# A nanobody against an ASCH domain

An arginine in a loop gives this site its character, placing a positive charge beside strands and helices that mix acidic and hydrophobic side chains. The target is an ASCH domain-containing protein from the Terrabacteria group.

Target sequence: MSGVYERWRFGTDNDKLVKLVLNGDKRATTSLYDEYVTNNEKVPKVGDRSIILFDDGRDACLIENVEVIVTEFKNITEDLAFIEGEGDKSLAYYRDEHIRIFKSIDTNFCDESKVVFEVFKVVEKYDF

Starting nanobody: EVQLVESGGGLVQAGGSLRLSCVASGITIGSRAMAWYRQPPGNERDWVATIWGDITRYADSVKGRFTVSRDNAKNTLYLQMNSLEPEDTATYYCWDFRNDIWGQGTLVTVSS

Predicted structure:
Amino acid sequence: MSGVYERWRFGTDNDKLVKLVLNGDKRATTSLYDEYVTNNEKVPKVGDRSIILFDDGRDACLIENVEVIVTEFKNITEDLAFIEGEGDKSLAYYRDEHIRIFKSIDTNFCDESKVVFEVFKVVEKYDF
Amino acid sequence: EVQLVESGGGLVQAGGSLRLSCVASGITIGSRAMAWYRQPPGNERDWVATIWGDITRYADSVKGRFTVSRDNAKNTLYLQMNSLEPEDTATYYCWDFRNDIWGQGTLVTVSS
């Protein structure tokens, strides 16, 4: 089997977010559901493994999805925002940051827009 | 100290029903994100169901047969399992997302 795990970056501020993953503060990530549809990509599922990269292309860690929630943005609760683990881990920070990002991708983004919320665990940290 | 203690497992015939409990201490379950997993003998843990707020999600293999719920007065998460099949035989674990804490598990054996 010649399978290679999906390899990806968070985007803006990637290395900052990677460090949060490596130190255990960031345990989830949020993406727009419509991007999977538009790109004809499978929506992530529980058990999927992927490699998160540093900005310079080095492998940072292998992660495995332990939960995948497809829901409307308004349904992301304080507990889920804490798990996403960015900023002060508050729901207010989570909402403000993701509204800014998602509206830059889709000007029609709103509370009823579907998101994919992936909760993951770090399976292996690579040498770096 | 946060602890989760599962109970309610046992031997049941195929087609039967069983309700598992997960009692929390050191936290209030409230609307927390929590899940049920199971580990069949000799296999890896498989996801079963997740609840957060009032929203639930289920693995395809258990949809329509299993229901996750909670009783905040008892600080307890439940898994109601109906129409049990031999393939449901496993040790069942509850998991608290926020603290990344697992219970010790409760064994369910479904006989044919």

All structures and binding effects here come from computation, not experiment. Numbering is sequential along each chain, not an antibody scheme. Each round mutates the parent sequence, the best design so far, and residues belong to the binder unless identified as the target's.

## Round 1: W95M/F97R/R98Y

All three positions lie in CDR3. W95 grazes the target, F97 packs against target E67, I83 and V119, and R98 forms salt bridges with target E78 and D79. The variant is predicted to bind far less tightly than the parent sequence. No reliable pose emerges. Lost packing and lost charge pairing are both plausible causes.

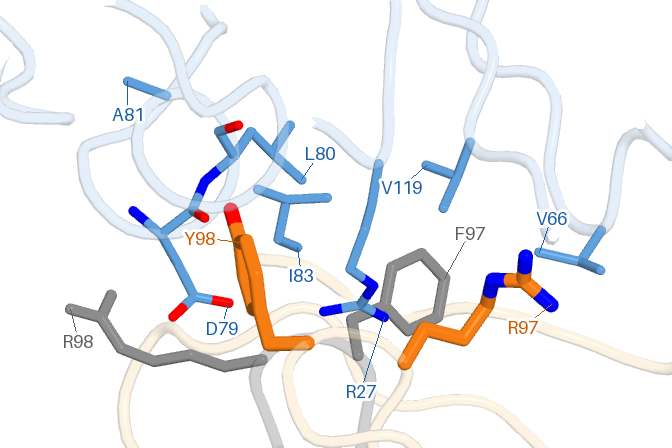
R98Y and F97R overlaid on the parent's pose near target R27, D79 and I83, with old side chains gray, new ones orange and target residues blue. Throughout, dashed lines are the polar contacts of just the one model drawn; some don't hold up in repeat predictions, and the text doesn't count them.

## Round 2: R98N

Besides its salt bridges, R98 rests against target F82 and hydrogen-bonds through its backbone to target R27. In this model, R98N leaves the binder much worse at binding. Its placement is uncertain, but short, neutral asparagine probably cannot replace arginine at the acidic helix.

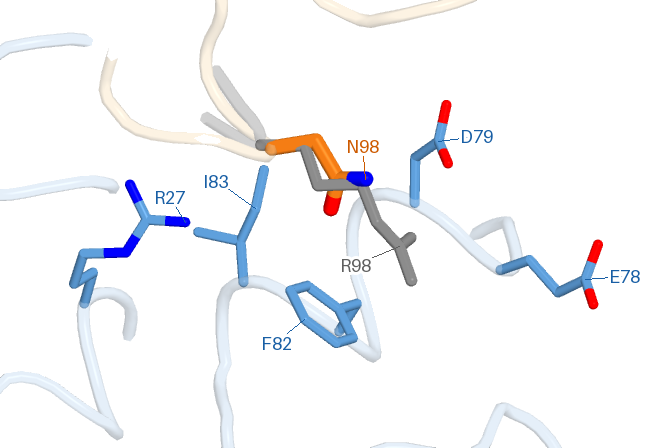
R98N with target R27, E78, D79 and F82.

## Round 3: R57F

R57, in CDR2, hydrogen-bonds to the backbone of target V70. The binder with R57F should bind less avidly than the parent. The model finds no dependable pose; a rigid ring with no hydrogen-bond donor may suit this strand poorly.

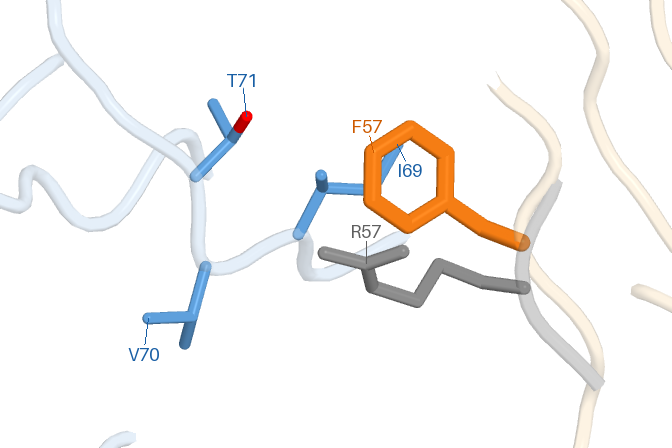
R57F with target I69, V70 and T71.

## Round 4: F97Y

This mutation adds a hydroxyl to the ring lying against target E67, I83 and V119. All told, the variant is predicted to bind far more weakly. The pose is unresolved, though the hydroxyl may crowd a largely hydrophobic spot or be buried without a partner.

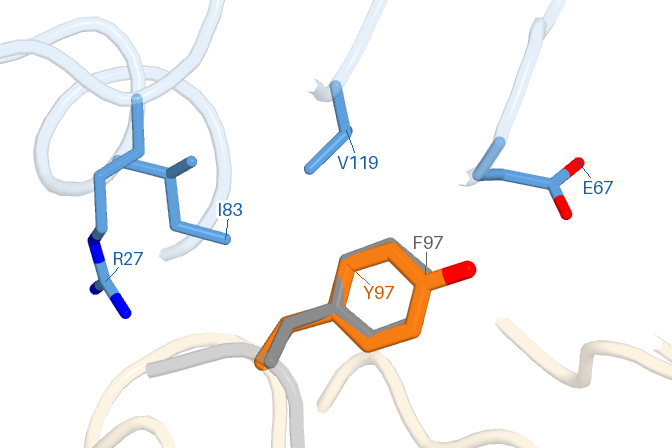
F97Y with target R27, E67, I83 and V119.

## Round 5: F97L

Leucine replaces the same ring, whose backbone also hydrogen-bonds to target R27. Against the parent, F97L likely wins on binding, and it is carried forward. L97 keeps that bond and packs against target I83 alone, while W47 loses its packing with target E67. Contacts shrink, so the gain may reflect an easier fit for the smaller side chain.

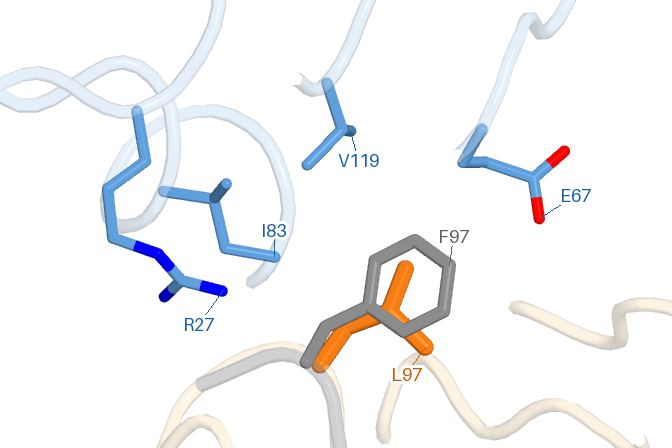
F97L with target R27, E67, I83 and V119.

## Round 6: D100E

D100, in CDR3, lies against target R27. The D100E variant is predicted to bind less tightly than the parent. E100 gains a salt bridge with that arginine, while W95 loses contact with target V66. A new ion pair need not be a net gain, and the contacts do not clearly explain the decline.

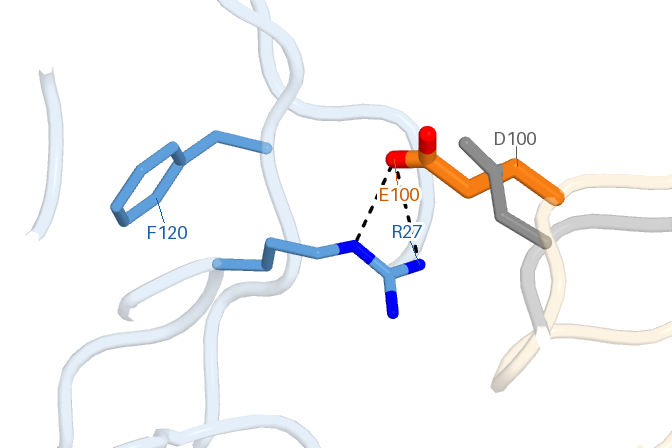
D100E with target R27 and F120.

## Round 7: A33V/L97Y/D100L

The backbone of A33, in CDR1, hydrogen-bonds to target D79; L97 contacts target I83, and D100 target R27. In this model, the combination greatly weakens binding. No trustworthy pose results. Tyrosine at 97 is a suspect after round 4, but the other mutations may contribute.

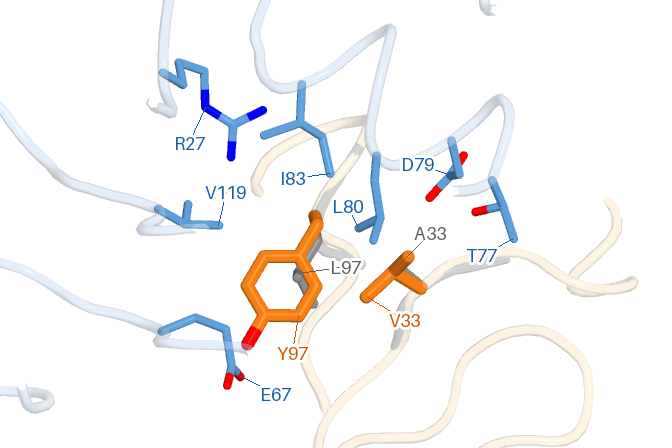
L97Y and A33V overlaid on the parent's pose near target R27, D79 and I83.

## Round 8: R32A/R57S/D100E

R32, in CDR1, only brushes target D79. R57 now hydrogen-bonds to the backbone of target V68, and D100 touches target R27. This binder should bind far more avidly, and it becomes the parent sequence.

A32 stays peripheral, S57 packs against target I69, and E100 pairs with target R27. Framework E44 gains a salt bridge to target K121, and Y37 trades its hydrogen bond to the backbone of target V66 for packing against target E67. Since D100E alone was unfavorable, the benefit presumably depends on the other mutations, perhaps through a reseating of the binder.

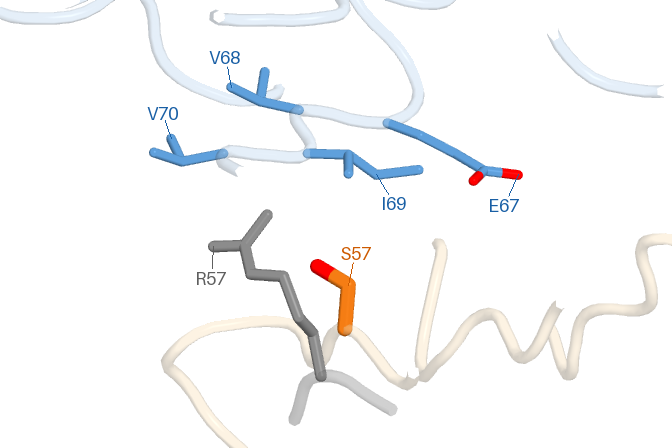
R57S with target E67, V68, I69 and V70.

## Round 9: A32T/T50E/R98H

A32 skims target D79, T50 in CDR2 hydrogen-bonds to target E67, and R98 pairs with target D79. All told, the predicted binding is much weaker. No pose is convincing. E50 would put one carboxylate beside another, and histidine is shorter than arginine and mostly neutral, so either could hurt.

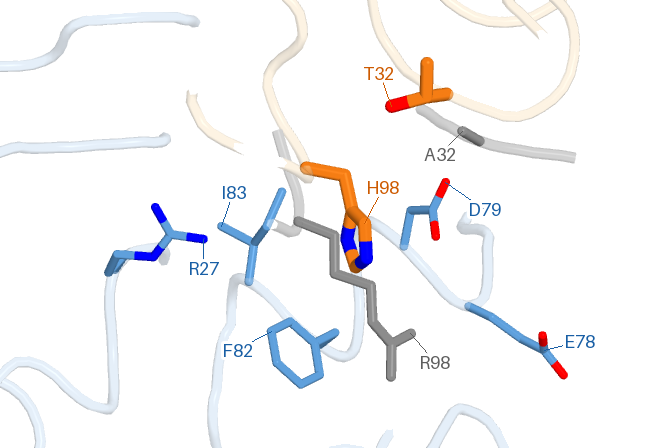
R98H and A32T with target E78, D79 and F82.

## Round 10: R98Y

R98 combines its salt bridge to target D79 with packing against target F82. Against the parent, R98Y likely loses heavily on binding. The geometry is uncertain, but the result suggests that a ring able to pack cannot substitute for the positive charge.

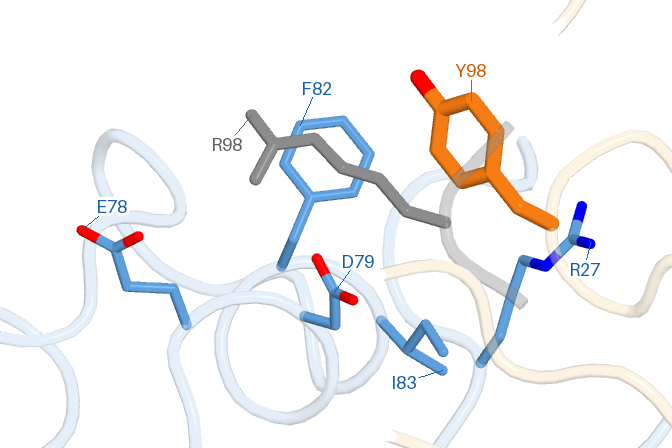
R98Y with target R27, E78, D79 and F82.

## Round 11: W52F/L97F/E100A

W52, in CDR2, covers target I69, T71, T77 and L80 and hydrogen-bonds to the backbone of target N75. L97 and E100 both engage target R27. The variant is predicted to bind far less tightly.

F52 keeps the packing but lacks the indole NH for the hydrogen bond. F97 contacts target E67 and I83, A100 loses the salt bridge, and W47 loses packing along target V46, V68 and I69. Any of these changes could matter.

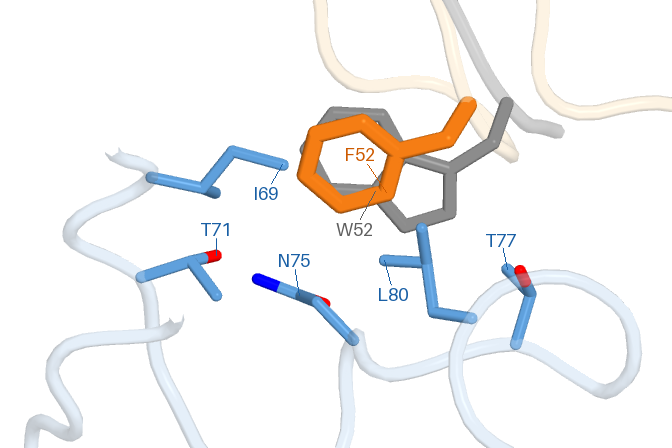
W52F with target I69, T71, N75, T77 and L80.

## Round 12: S31V/T50I/R98S

S31, in CDR1, has only marginal contact with target D79. T50 hydrogen-bonds to target E67, and R98 pairs with target D79. In this model, the variant is much worse at binding. It has no settled pose; losing the hydroxyl at 50 and the charge at 98 may both count.

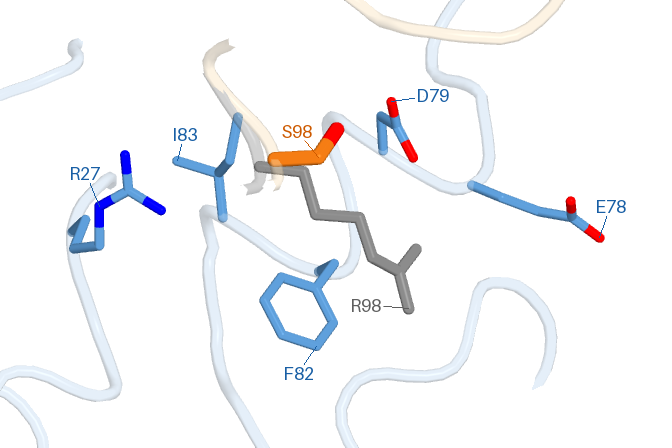
R98S overlaid on the parent's pose near target E78, D79 and F82.

## Round 13: A32R/I55Q/W95Y

I55, in CDR2, packs against target N75, while A32 and W95 make only glancing contacts. The binder with these mutations should bind more avidly, and all three are carried forward. Q55 keeps the packing and adds a hydrogen bond to target N75, while R32 and Y95 remain peripheral. Matching amide with amide is a plausible explanation, though it is not tested alone.

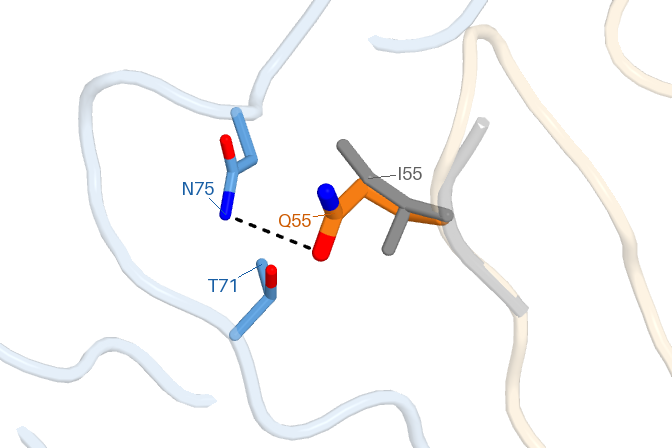
I55Q with target T71 and N75.

## Round 14: Q55R/S57D/L97Y

Q55 hydrogen-bonds to target N75, S57 touches target I69, and L97 touches target I83. All told, this variant is expected to bind far more weakly. The model cannot place it with confidence. Tyrosine at 97 again accompanies a large loss, although the new charges could share the blame.

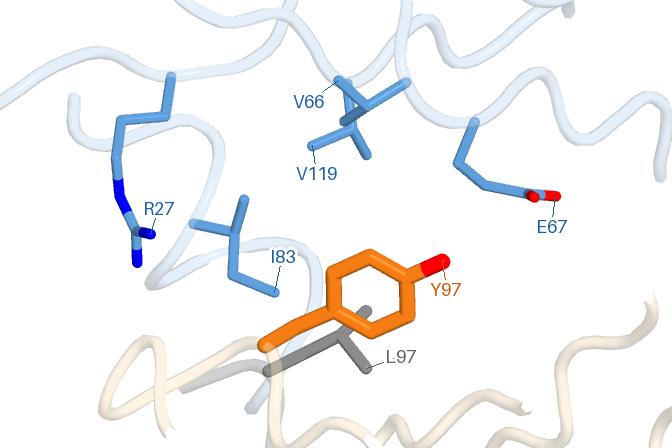
L97Y with target R27, E67, I83 and V119.

## Round 15: S57I/L97F/E100D

S57 and L97 rest against target I69 and I83, respectively, and E100 pairs with target R27. Against the parent, this combination likely loses by a wide margin.

Those contacts survive, and F97 adds packing against target E67. However, Y37 loses its hydrogen bond and packing with that glutamate, and E44 loses its salt bridge to target K121. The cost may lie in the framework, away from the mutations.

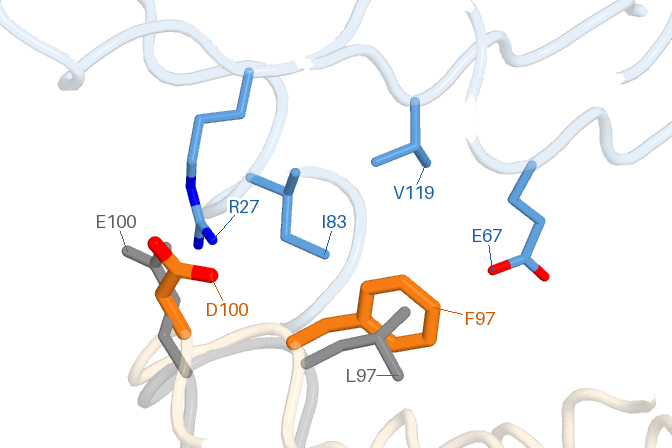
L97F and E100D with target R27, E67, I83 and V119.

## Round 16: R32K/A33V/Q55L

R32 and A33 sit by target D79, and Q55 hydrogen-bonds to target N75. The variant is predicted to bind about as tightly as the parent, which is retained.

K32 stays peripheral, V33 keeps alanine's contacts, and L55 packs without the hydrogen bond. New packing by L97 against target E67 and R98 against target I83 may compensate.

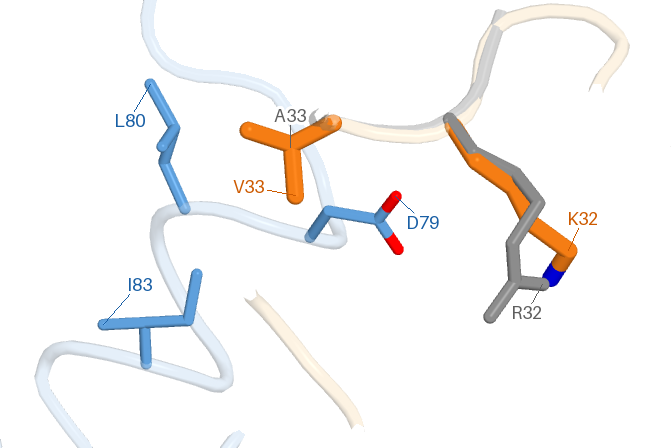
A33V and R32K with target D79, L80 and I83.

## Round 17: Q55L/S57D/R98H

Q55 contacts target N75, S57 target I69, and R98 target R27, D79 and F82. In this model, the mutations leave binding much weaker.

L55 only packs, and D57 adds a hydrogen bond to the backbone of target V70. H98 hydrogen-bonds to target D79 but loses the salt bridge and the backbone bond to target R27. E44 also parts from target K121. The weakened ion pairing is a likely contributor.

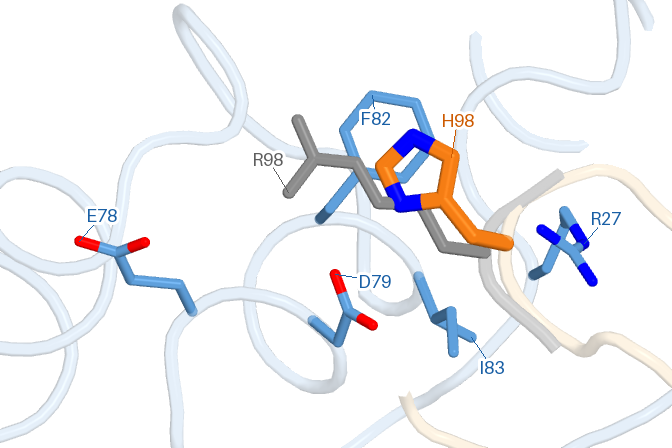
R98H with target R27, E78, D79 and F82.

## Round 18: R32H/Q55E/E100Q

R32 borders target D79, Q55 hydrogen-bonds to target N75, and E100 pairs with target R27. This binder should bind less avidly than the parent. H32 remains marginal, while E55 and Q100 keep their packing but lose the hydrogen bond and salt bridge, respectively. Those losses, or reduced packing by A33 and W47, may explain the decline.

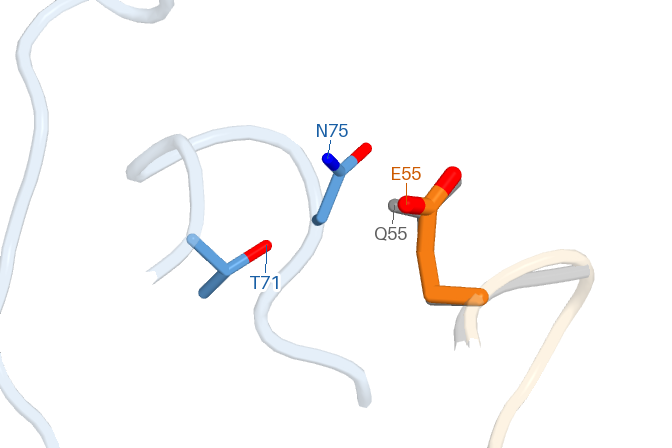
Q55E with target T71 and N75.

## Round 19: Q55W/L97F/R98S

Q55 meets target N75, L97 meets target I83, and R98 pairs with target D79. All told, the modelled binding is far weaker. No credible pose appears. The result fits the other replacements of R98, though the added rings may also interfere.

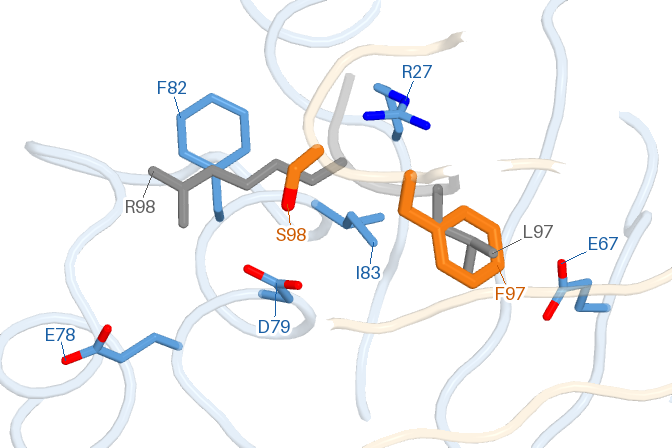
R98S and L97F overlaid on the parent's pose near target R27, D79, F82 and I83.

## What the predictions favor

The best design comes from round 13 and carries I55Q/R57S/W95Y/F97L/D100E relative to the start, with position 32 back to arginine. It is predicted to bind far better than the starting nanobody, with a confidently modelled interface.

Best design: EVQLVESGGGLVQAGGSLRLSCVASGITIGSRAMAWYRQPPGNERDWVATIWGDQTSYADSVKGRFTVSRDNAKNTLYLQMNSLEPEDTATYYCYDLRNEIWGQGTLVTVSS

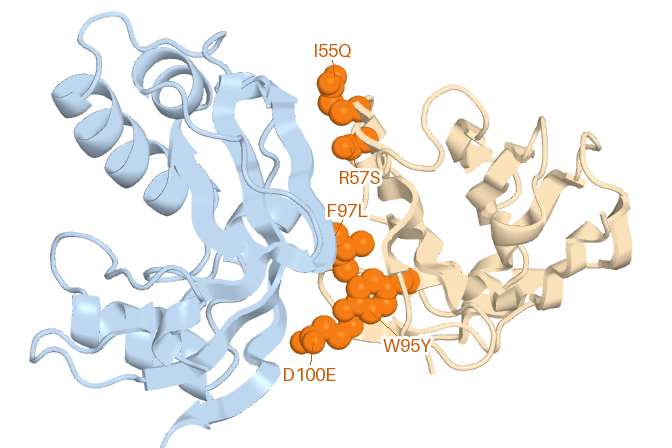
The whole complex, with the target pale blue, the binder pale orange and side chains that differ from the start as orange spheres.

The clearest preferences lie in CDR3. The predictions favor arginine at 98, pairing with target D79 and packing against target F82; every variant replacing it fares far worse. At 97 they favor leucine against target I83 over phenylalanine, and strongly disfavor tyrosine. Both positions hydrogen-bond through their backbones to target R27. Glutamate at 100 pairs with that arginine, but appears in improved designs only alongside other mutations.

In CDR2, where evidence comes mostly from combinations, the favored arrangement is tryptophan at 52 over target I69 and L80, a small serine at 57, and glutamine at 55 beside target N75, where leucine seems tolerable. Position 32 appears permissive, and 33 can take alanine or valine. T50 and framework Y37 and W47 supply hydrogen bonds to target E67, while E44 pairs with target K121 despite lying near target E64.

The models argue against removing the charge at 98, placing rings at 97 or 57, and accepting a new local contact at the expense of these framework interactions.